Target, a SecDF P1 head subdomain domain-containing protein from Rhodoplanes: MRLVVLLAAGTSAAVAEPIWLEVSQAIYGTDQRSGQAVVNFILTTAGREVFARFTAENVGRRIDIRVDGRTMLRPVVREAVNGGVGQIPVATVDEGRVLARRLGAEGARLEVEAAE

Starting design, a 66-residue minibinder: DKDEPHSVIVRFKSKEKADEVAKYLKENGFPPPIFSIKVTDGEVILLYIVKESQLEEFRKLVAEVQ

Folding the sequences together gives this model.
């Protein structure tokens, strides 16, 4: 079936492709509980809805969070994330500021995918 | 060296708890959050901007009320 060549990977298993999350803001900061340096990101309304659905479908599973194609972390989803905010830990202040600026810039790609 | 601002996300299971903690933080001199959202499950998320020199106090105050 030749037209089916356009069965982009997105039709197989329905979850094969990374999902792009639209970012509203990203701000350098600290984790409230541990004091660890992080970048806090806030999704747009559209990004929030996509991420809520993605996390709800993957509770109990490890996911891959990427910025510009680079894996930043692979957390286990403990519960659905409905608020559209998250954290990316960073090693240094300078790395955090660069990452926050990048995530807020046009063309940045914050993506999530189930990690199997 | 500088007293740099940091973003801090605080999550609460209910509006009542979020209001209680926000009031406690205000009484202790912290500005209001720059971002808040109420999620459909009743979860409330607040984003504060906190000066580096006040981070430890902020964390302790939040922990005391939670």
């Amino acid at each position: 079936m030749r037209l089916v060549v356009l069965l982009a990977a997105g039709t197989s298993a329905a979850v094969a492709e990374p999902i792009w999350l639209e970012v509203s803001q990203a701000i350098y900061g600290t984790d409230q509980r541990s004091g660890q340096a992080v970048v806090n990101f806030i999704l747009t309304t559209a990004g929030r809805e996509v991420f809520a659905r993605f996390t709800a479908e993957n509770v109990g599973r490890r996911i891959d969070i990427r910025v510009d194609g680079r894996t930043m972390l692979r957390p286990v989803v403990r519960e659905a994330v409905n608020g559209g905010v998250g954290q990316i830990p960073v090693a240094t202040v300078d790395e955090g500021r660069v990452l926050a600026r990048r995530l807020g810039a046009e063309g940045a790609r914050l993506e999530v995918e189930a990690a199997e | 060296d500088k007293d740099e601002p940091h973003s801090v996300i605080v999550r609460f299971k209910s509006k009542e708890k979020a209001d209680e903690v926000a009031k406690y933080l205000k009484e202790n001199g912290f500005p209001p959050p720059i971002f808040s959202i109420k999620v459909t499950d009743g979860e409330v998320i607040l984003l504060y901007i906190v000066k580096e020199s006040q981070l430890e106090e902020f964390r302790k105050l939040v922990a005391e009320v939670q």

The site lay mostly on the target's strands, including Ile27 through Thr30, Asn40, Ile42 and Val85, with Gln32 and Gly83 in loops and Arg97 in a helix. The binder's first strand paired with the target backbone at Tyr28 and Thr30, while its second and third strands covered Ile42 and Val85. All structures and effects on binding described here were computed, and none was measured. Each variant was built on the working design, the best at that point, and compared with it.

His6Tyr, in the binder's first strand, ranked worse. The histidine had rested against the target's Tyr28, Gly29 and Thr30. Tyrosine gained a hydrogen bond to the target's Arg97 but gave up Thr30, and the binder's Arg59 stopped leaning on the target's Gln32. The larger ring may have fitted less well along this strand.

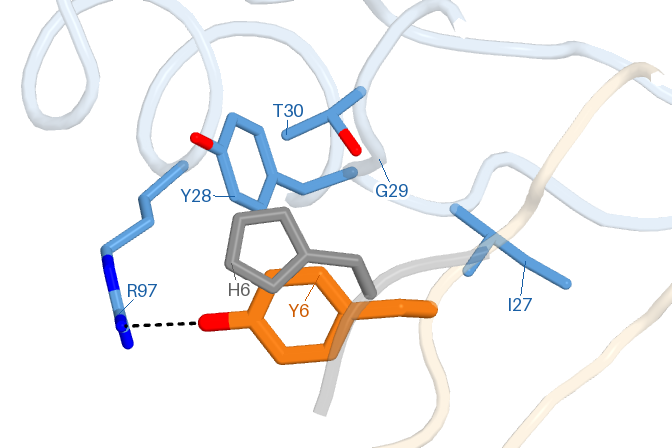
His6Tyr beside target Tyr28, Gly29, Thr30 and Arg97, with the old side chain in gray, the new one in orange and target residues in blue. The close-ups each come from a single predicted structure, whose polar contacts are dashed; a bond that most other predictions lack is treated as absent in the text.

Val8Ser+Ser36Gly+Arg59Glu was predicted to be tolerated. Val8, in the first strand, and Arg59, in the second helix, had both met the target's Gln32, and their replacements only grazed the target. Position 36 made no lasting contact either way. The binder shifted, its Pro5 reaching the target's Ile27 and its His6 hydrogen bonding to the target's Thr30, which perhaps offset the losses. The changes were not kept.

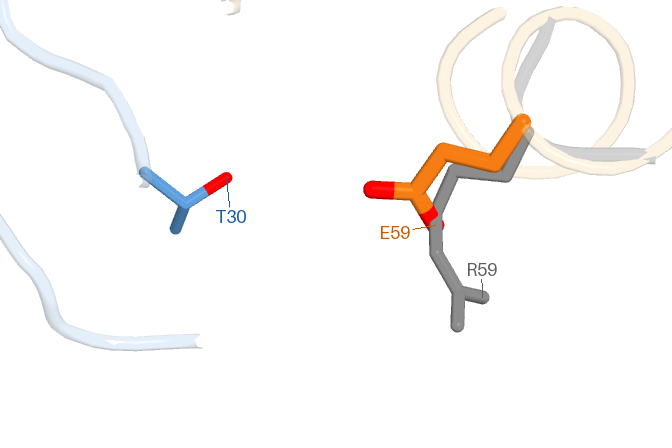
Arg59Glu near target Thr30, with the old binder superimposed on the new pose.

Ser7Arg+Val8Ala+Ile9Ala ranked far worse, and the binder could not be placed reliably. Ser7 had paired backbones with the target's Tyr28 and Thr30 and hydrogen bonded to its Ile27 and Asn40, while Ile9 covered the target's Asn40 and Val85. Arginine may have been too bulky for the serine's place, and the alanines offered less surface, but these effects could not be separated.

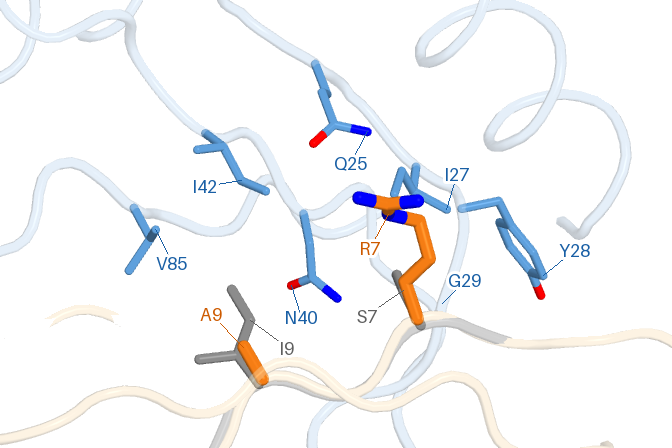
Ser7Arg and Ile9Ala near target Ile27, Tyr28, Asn40 and Val85, with the variant overlaid on the earlier pose.

Glu4His+Arg11Met+Arg59Ile was predicted to be severely damaging, and left the binding geometry uncertain. Glu4, in a binder loop, had formed a salt bridge with the target's Arg97, and Arg59 had hydrogen bonded to the target backbone at Gln32 and Arg33. Neither replacement could offer the same chemistry. Arg11 had only brushed the target's Val85.

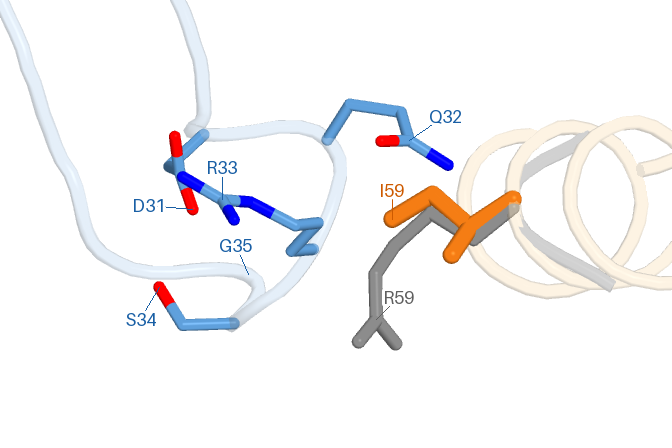
Arg59Ile near target Asp31, Gln32 and Arg33, with the variant overlaid on the earlier pose.

Asp41Glu ranked level with the working design. Neither acid in this binder loop held a persistent contact with the target, so the extra length presumably had little to act on.

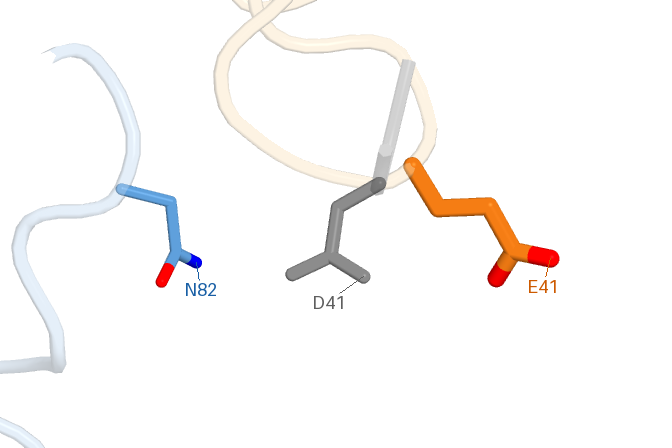
Asp41Glu and target Asn82.

Arg11Glu was also predicted to be tolerated. This first-strand position lost its faint contact with the target's Val85, and a few contacts elsewhere rearranged. That a charge reversal mattered so little suggested a peripheral role for the arginine.

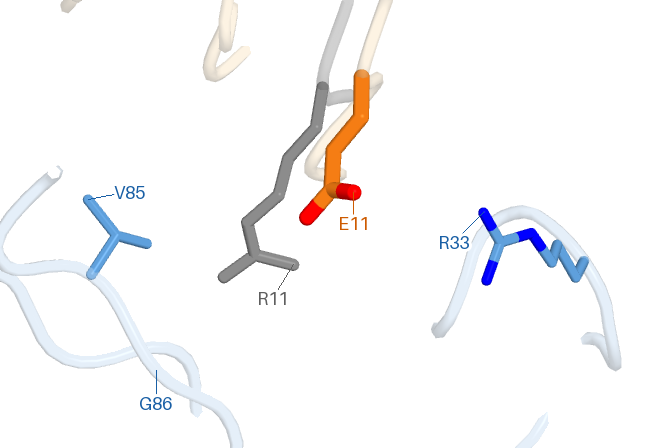
Arg11Glu near target Arg33, Val85 and Gly86.

His6Asn+Val8Tyr+Arg59Glu ranked worse, with no dependable placement of the binder. It replaced the histidine lying along the target's Tyr28 to Thr30 and both residues that met the target's Gln32. Glu59 had appeared earlier in a tolerated combination, which cast some suspicion on the first-strand changes without isolating either.

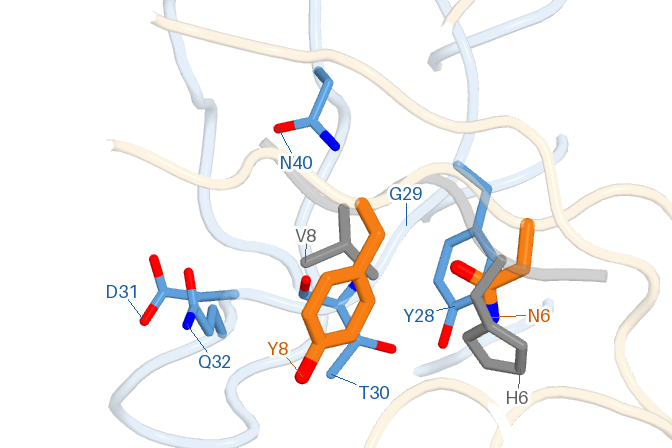
His6Asn and Val8Tyr near target Tyr28, Thr30, Gln32 and Asn40.

Ile37Val, in the binder's second strand, ranked better. Isoleucine had leaned on the target's Arg48, whereas valine lay against the target's Gly83. Glycine has no side chain and allows a close approach, which may have suited the shorter residue, still branched in the way that strands favor. Val37 was carried into the working design.

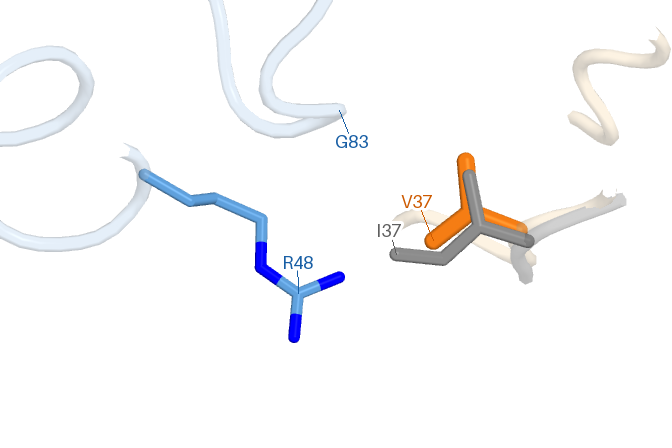
Ile37Val with target Arg48 and Gly83.

Ile9Met left the ranking essentially unchanged. The longer, more flexible side chain kept the target's Asn40 and Val85 and extended to its Gln87. The binder's Arg11 also gained a salt bridge to the target's Glu79, and its Leu47 met the target's Asn40. The added contacts brought no clear predicted benefit, and Ile9 stayed.

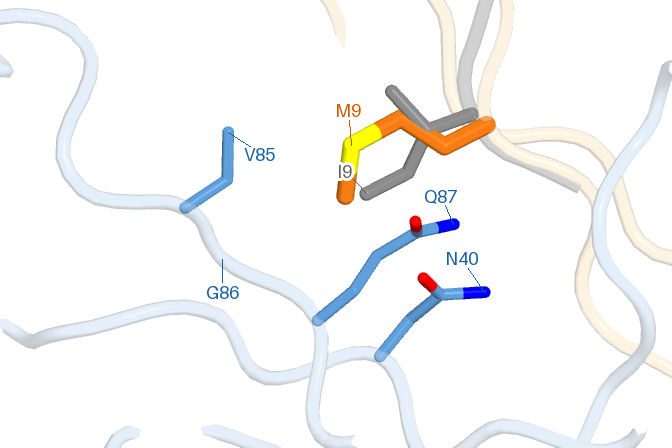
Ile9Met near target Asn40, Val85 and Gln87.

Val8Arg ranked far worse. Valine had sat against the target's Gln32, but with arginine there the complex could not be modelled with confidence. That left no trustworthy contacts to explain the loss.

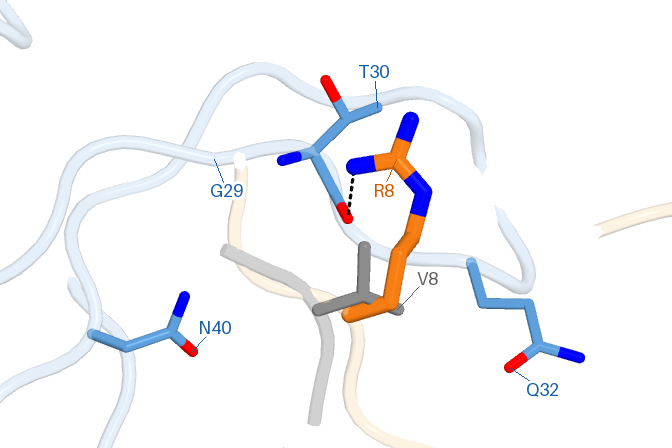
Val8Arg near target Gly29, Thr30, Gln32 and Asn40.

Phe35Met, in the second strand, was predicted to be damaging. Both side chains touched the target's Ile42 and Val85, though a broad, rigid ring probably covered this nonpolar patch better than a flexible chain. The binder's Ser7 also lost its backbone hydrogen bond to the target's Asn40, and new polar contacts with the target's Thr30 and Arg97 did not compensate.

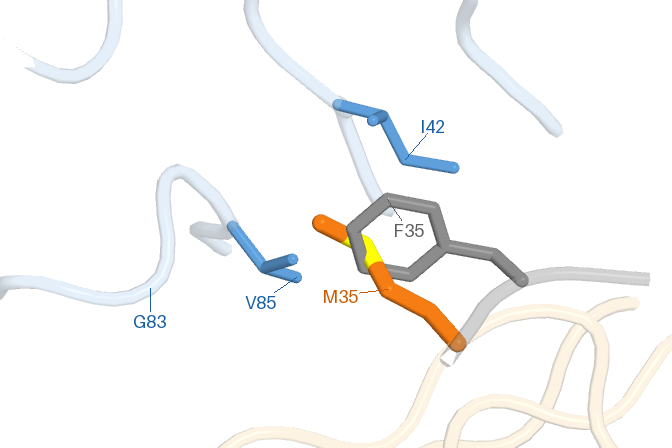
Phe35Met near target Ile42, Gly83 and Val85.

His6Gln+Ile9Met+Arg59Asp ranked about the same as the working design. Gln6 kept the target's Tyr28 and hydrogen bonded to its Thr30, Met9 again reached the target's Gln87, and Asp59 hydrogen bonded to the target's Gln32. Against this, the binder's Ser7 lost backbone hydrogen bonds to the target's Thr30 and Asn40, and its Asp41 came near the like-charged target Glu79. Gains and losses may have cancelled, and nothing was carried forward.

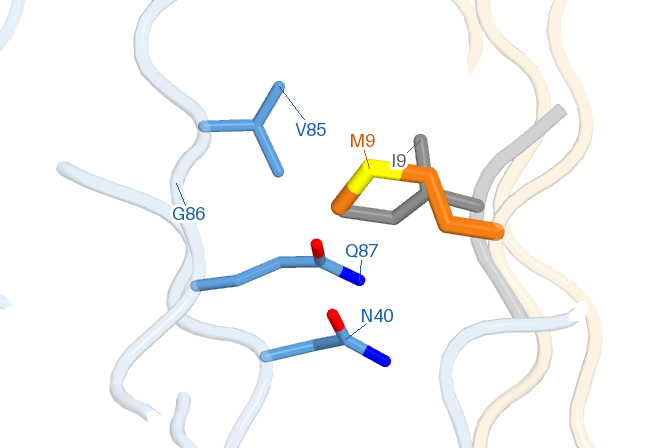
Ile9Met, from the combined variant, near target Asn40, Val85 and Gln87.

His6Gln alone was predicted to be tolerated. Glutamine kept the histidine's contact with the target's Tyr28, but not those with Gly29 and Thr30, and this time formed no hydrogen bond. The ring therefore seemed dispensable, although His6 remained for now.

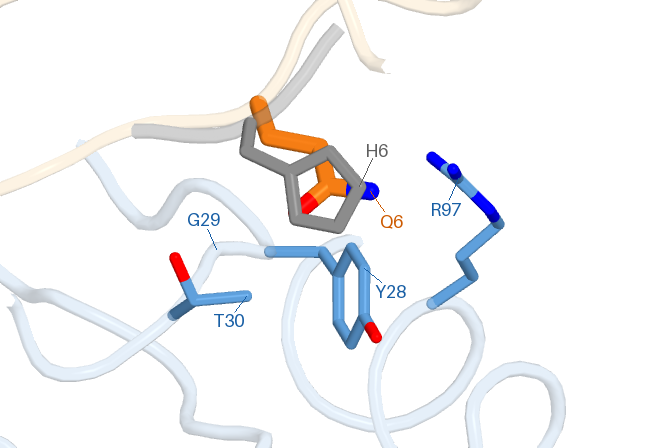
His6Gln beside target Tyr28, Gly29, Thr30 and Arg97.

Val8Ala+Leu55Ile+Arg59Lys ranked much worse, and no convincing arrangement of the complex emerged. Val8 and Arg59 had both rested on the target's Gln32, and Leu55, in the second helix, had skimmed the target's Thr30. Though each change looked conservative, together they may have weakened the support around that target loop.

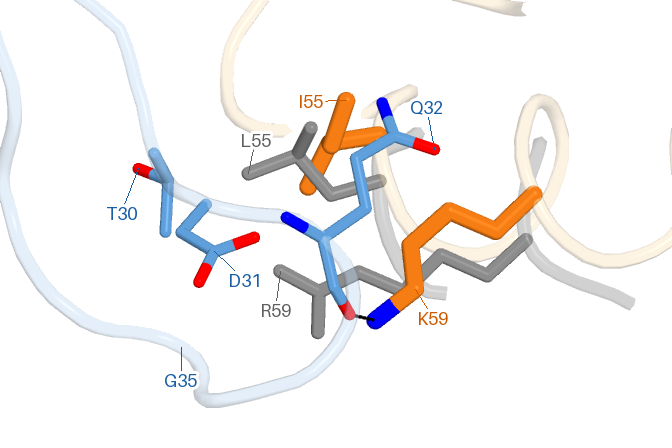
Arg59Lys and Leu55Ile near target Thr30, Asp31 and Gln32.

Arg59Asp was predicted to be strongly damaging. The long arginine had lain against the target's Gln32, and the short aspartate hydrogen bonded to it instead. An acid near the target's Asp31 might have been unfavorable, but the same change had been tolerated alongside Gln6 and Met9. Its cost evidently depended on context, in a way the contacts did not explain.

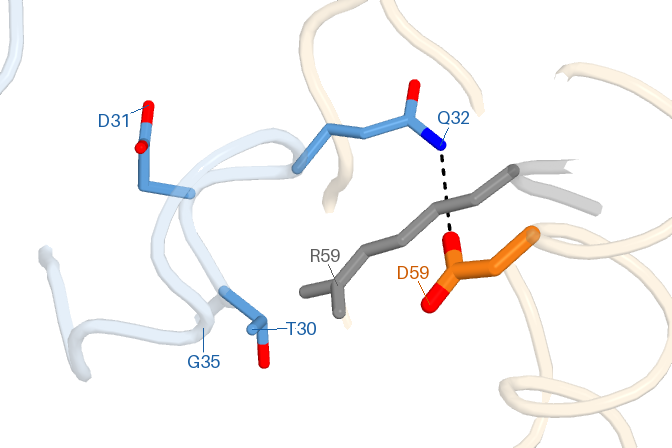
Arg59Asp near target Thr30, Asp31 and Gln32.

His6Gln+Val8Arg+Ile9Met ranked far better. Gln6 lay along the target's Tyr28 and Gly29, as histidine had, and hydrogen bonded to both the backbone and side chain of the target's Thr30. Where valine had simply touched the target's Gln32, Arg8 lay against it and hydrogen bonded to it and to Thr30. Met9 kept the target's Asn40 and Val85. Elsewhere, the binder's Leu47 met the target's Asn40, its Phe58 met the target's Gln32, and its Glu52 formed a salt bridge with the target's Arg97.

Long side chains with hydrogen bond donors plausibly suited this polar edge of the target. Yet individually Gln6 and Met9 had been neutral and Arg8 strongly damaging, so the predicted gain belonged to the combination. All three joined Val37 in the working design.

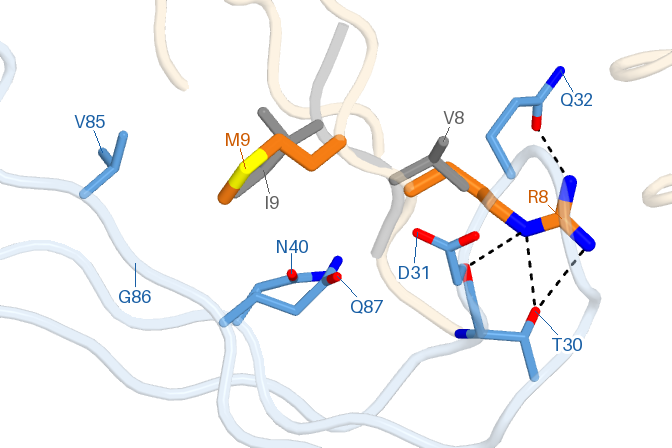
Ile9Met and Val8Arg near target Thr30, Gln32, Asn40 and Val85.

Tyr24Leu+Ile34Val+Val39Arg ranked far worse. Position 24, in the binder's first helix, stayed clear of the target, and position 34, in the second strand, made only marginal contact before and after. Val39 had grazed the target's Gly83, whereas Arg39 formed a salt bridge with the target's Glu79. Meanwhile the binder's Gln6 lost its hold on the target's Gly29 and Thr30. That loss may have outweighed the new charge pair, though which change caused it was unclear.

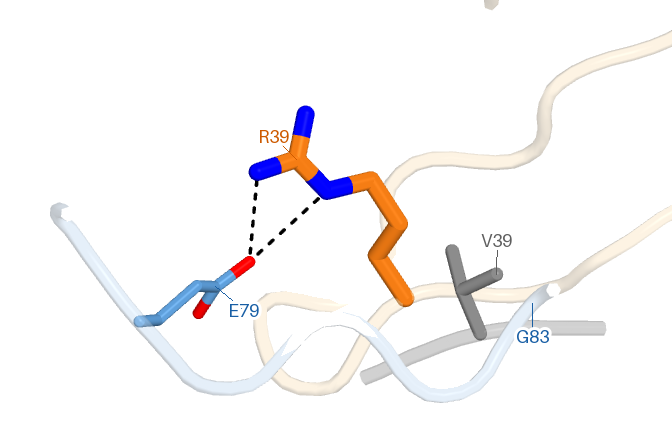
Val39Arg near target Glu79 and Gly83.

Glu4Gly+Arg8Ser+Phe58Ile was predicted to be highly damaging. Gly4 gave up the salt bridge to the target's Arg97. Ser8 still hydrogen bonded to the target's Gln32 but no longer to Thr30, and Ile58 scarcely reached Gln32, where the phenylalanine had rested. The binder's Gln6 also lost its hydrogen bonds to the target's Thr30. The smaller side chains appeared to dismantle much of the polar network, with no single change separable as the cause.

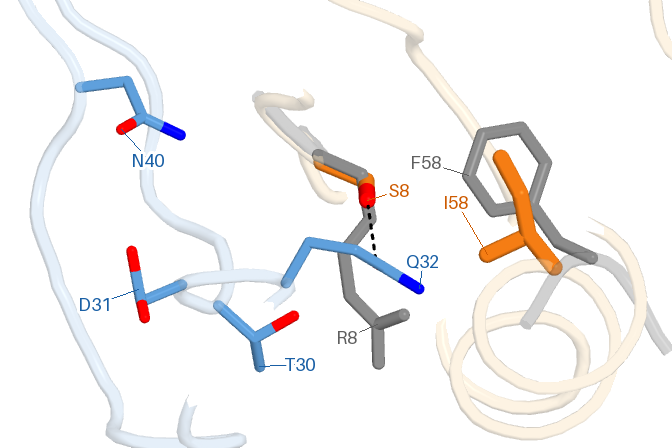
Arg8Ser and Phe58Ile near target Thr30, Asp31, Gln32 and Asn40.

The best design overall carried His6Gln+Val8Arg+Ile9Met+Ile37Val. It ranked far better than the start, and its interface was predicted with confidence.

Final design: DKDEPQSRMVRFKSKEKADEVAKYLKENGFPPPIFSVKVTDGEVILLYIVKESQLEEFRKLVAEVQ

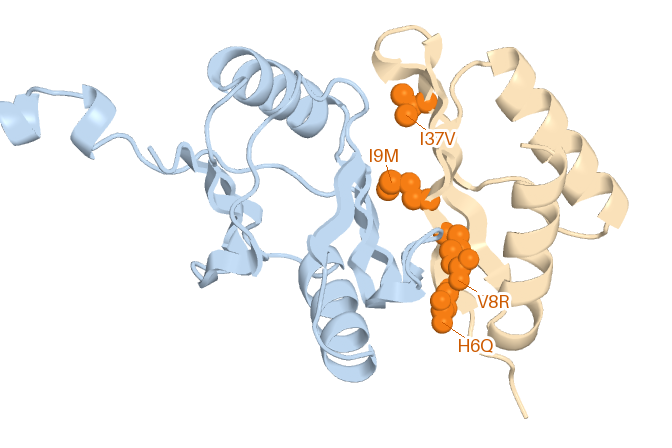
The whole final complex, with the target in pale blue, the binder in pale orange and the side chains that differ from the start as orange spheres.

For this target, the predictions favored a binder strand paired with the target backbone at Tyr28 and Thr30. The small, polar Ser7 sat at its center, although it was never changed alone. Around it they favored glutamine at 6, arginine at 8 and methionine at 9 as a set, the first two hydrogen bonding to the target's Thr30 and the third covering the target's Asn40 and Val85. On the neighboring surface they preferred an aromatic ring at binder position 35 over the target's Ile42 and Val85, and a compact valine at 37 against the target's Gly83. The best model also had the binder's Ile45, Leu47 and Ile49 extending the nonpolar contact, its Phe58 against the target's Gln32, and its acidic Glu4 and Glu52 paired with the target's Arg97, though none of these was tested singly.

The predictions argued against tyrosine at 6, methionine at 35, and introducing arginine at 8 or aspartate at 59 on its own. They also disfavored combinations that cost the hydrogen bonds to the target's Thr30, even when a new salt bridge appeared elsewhere.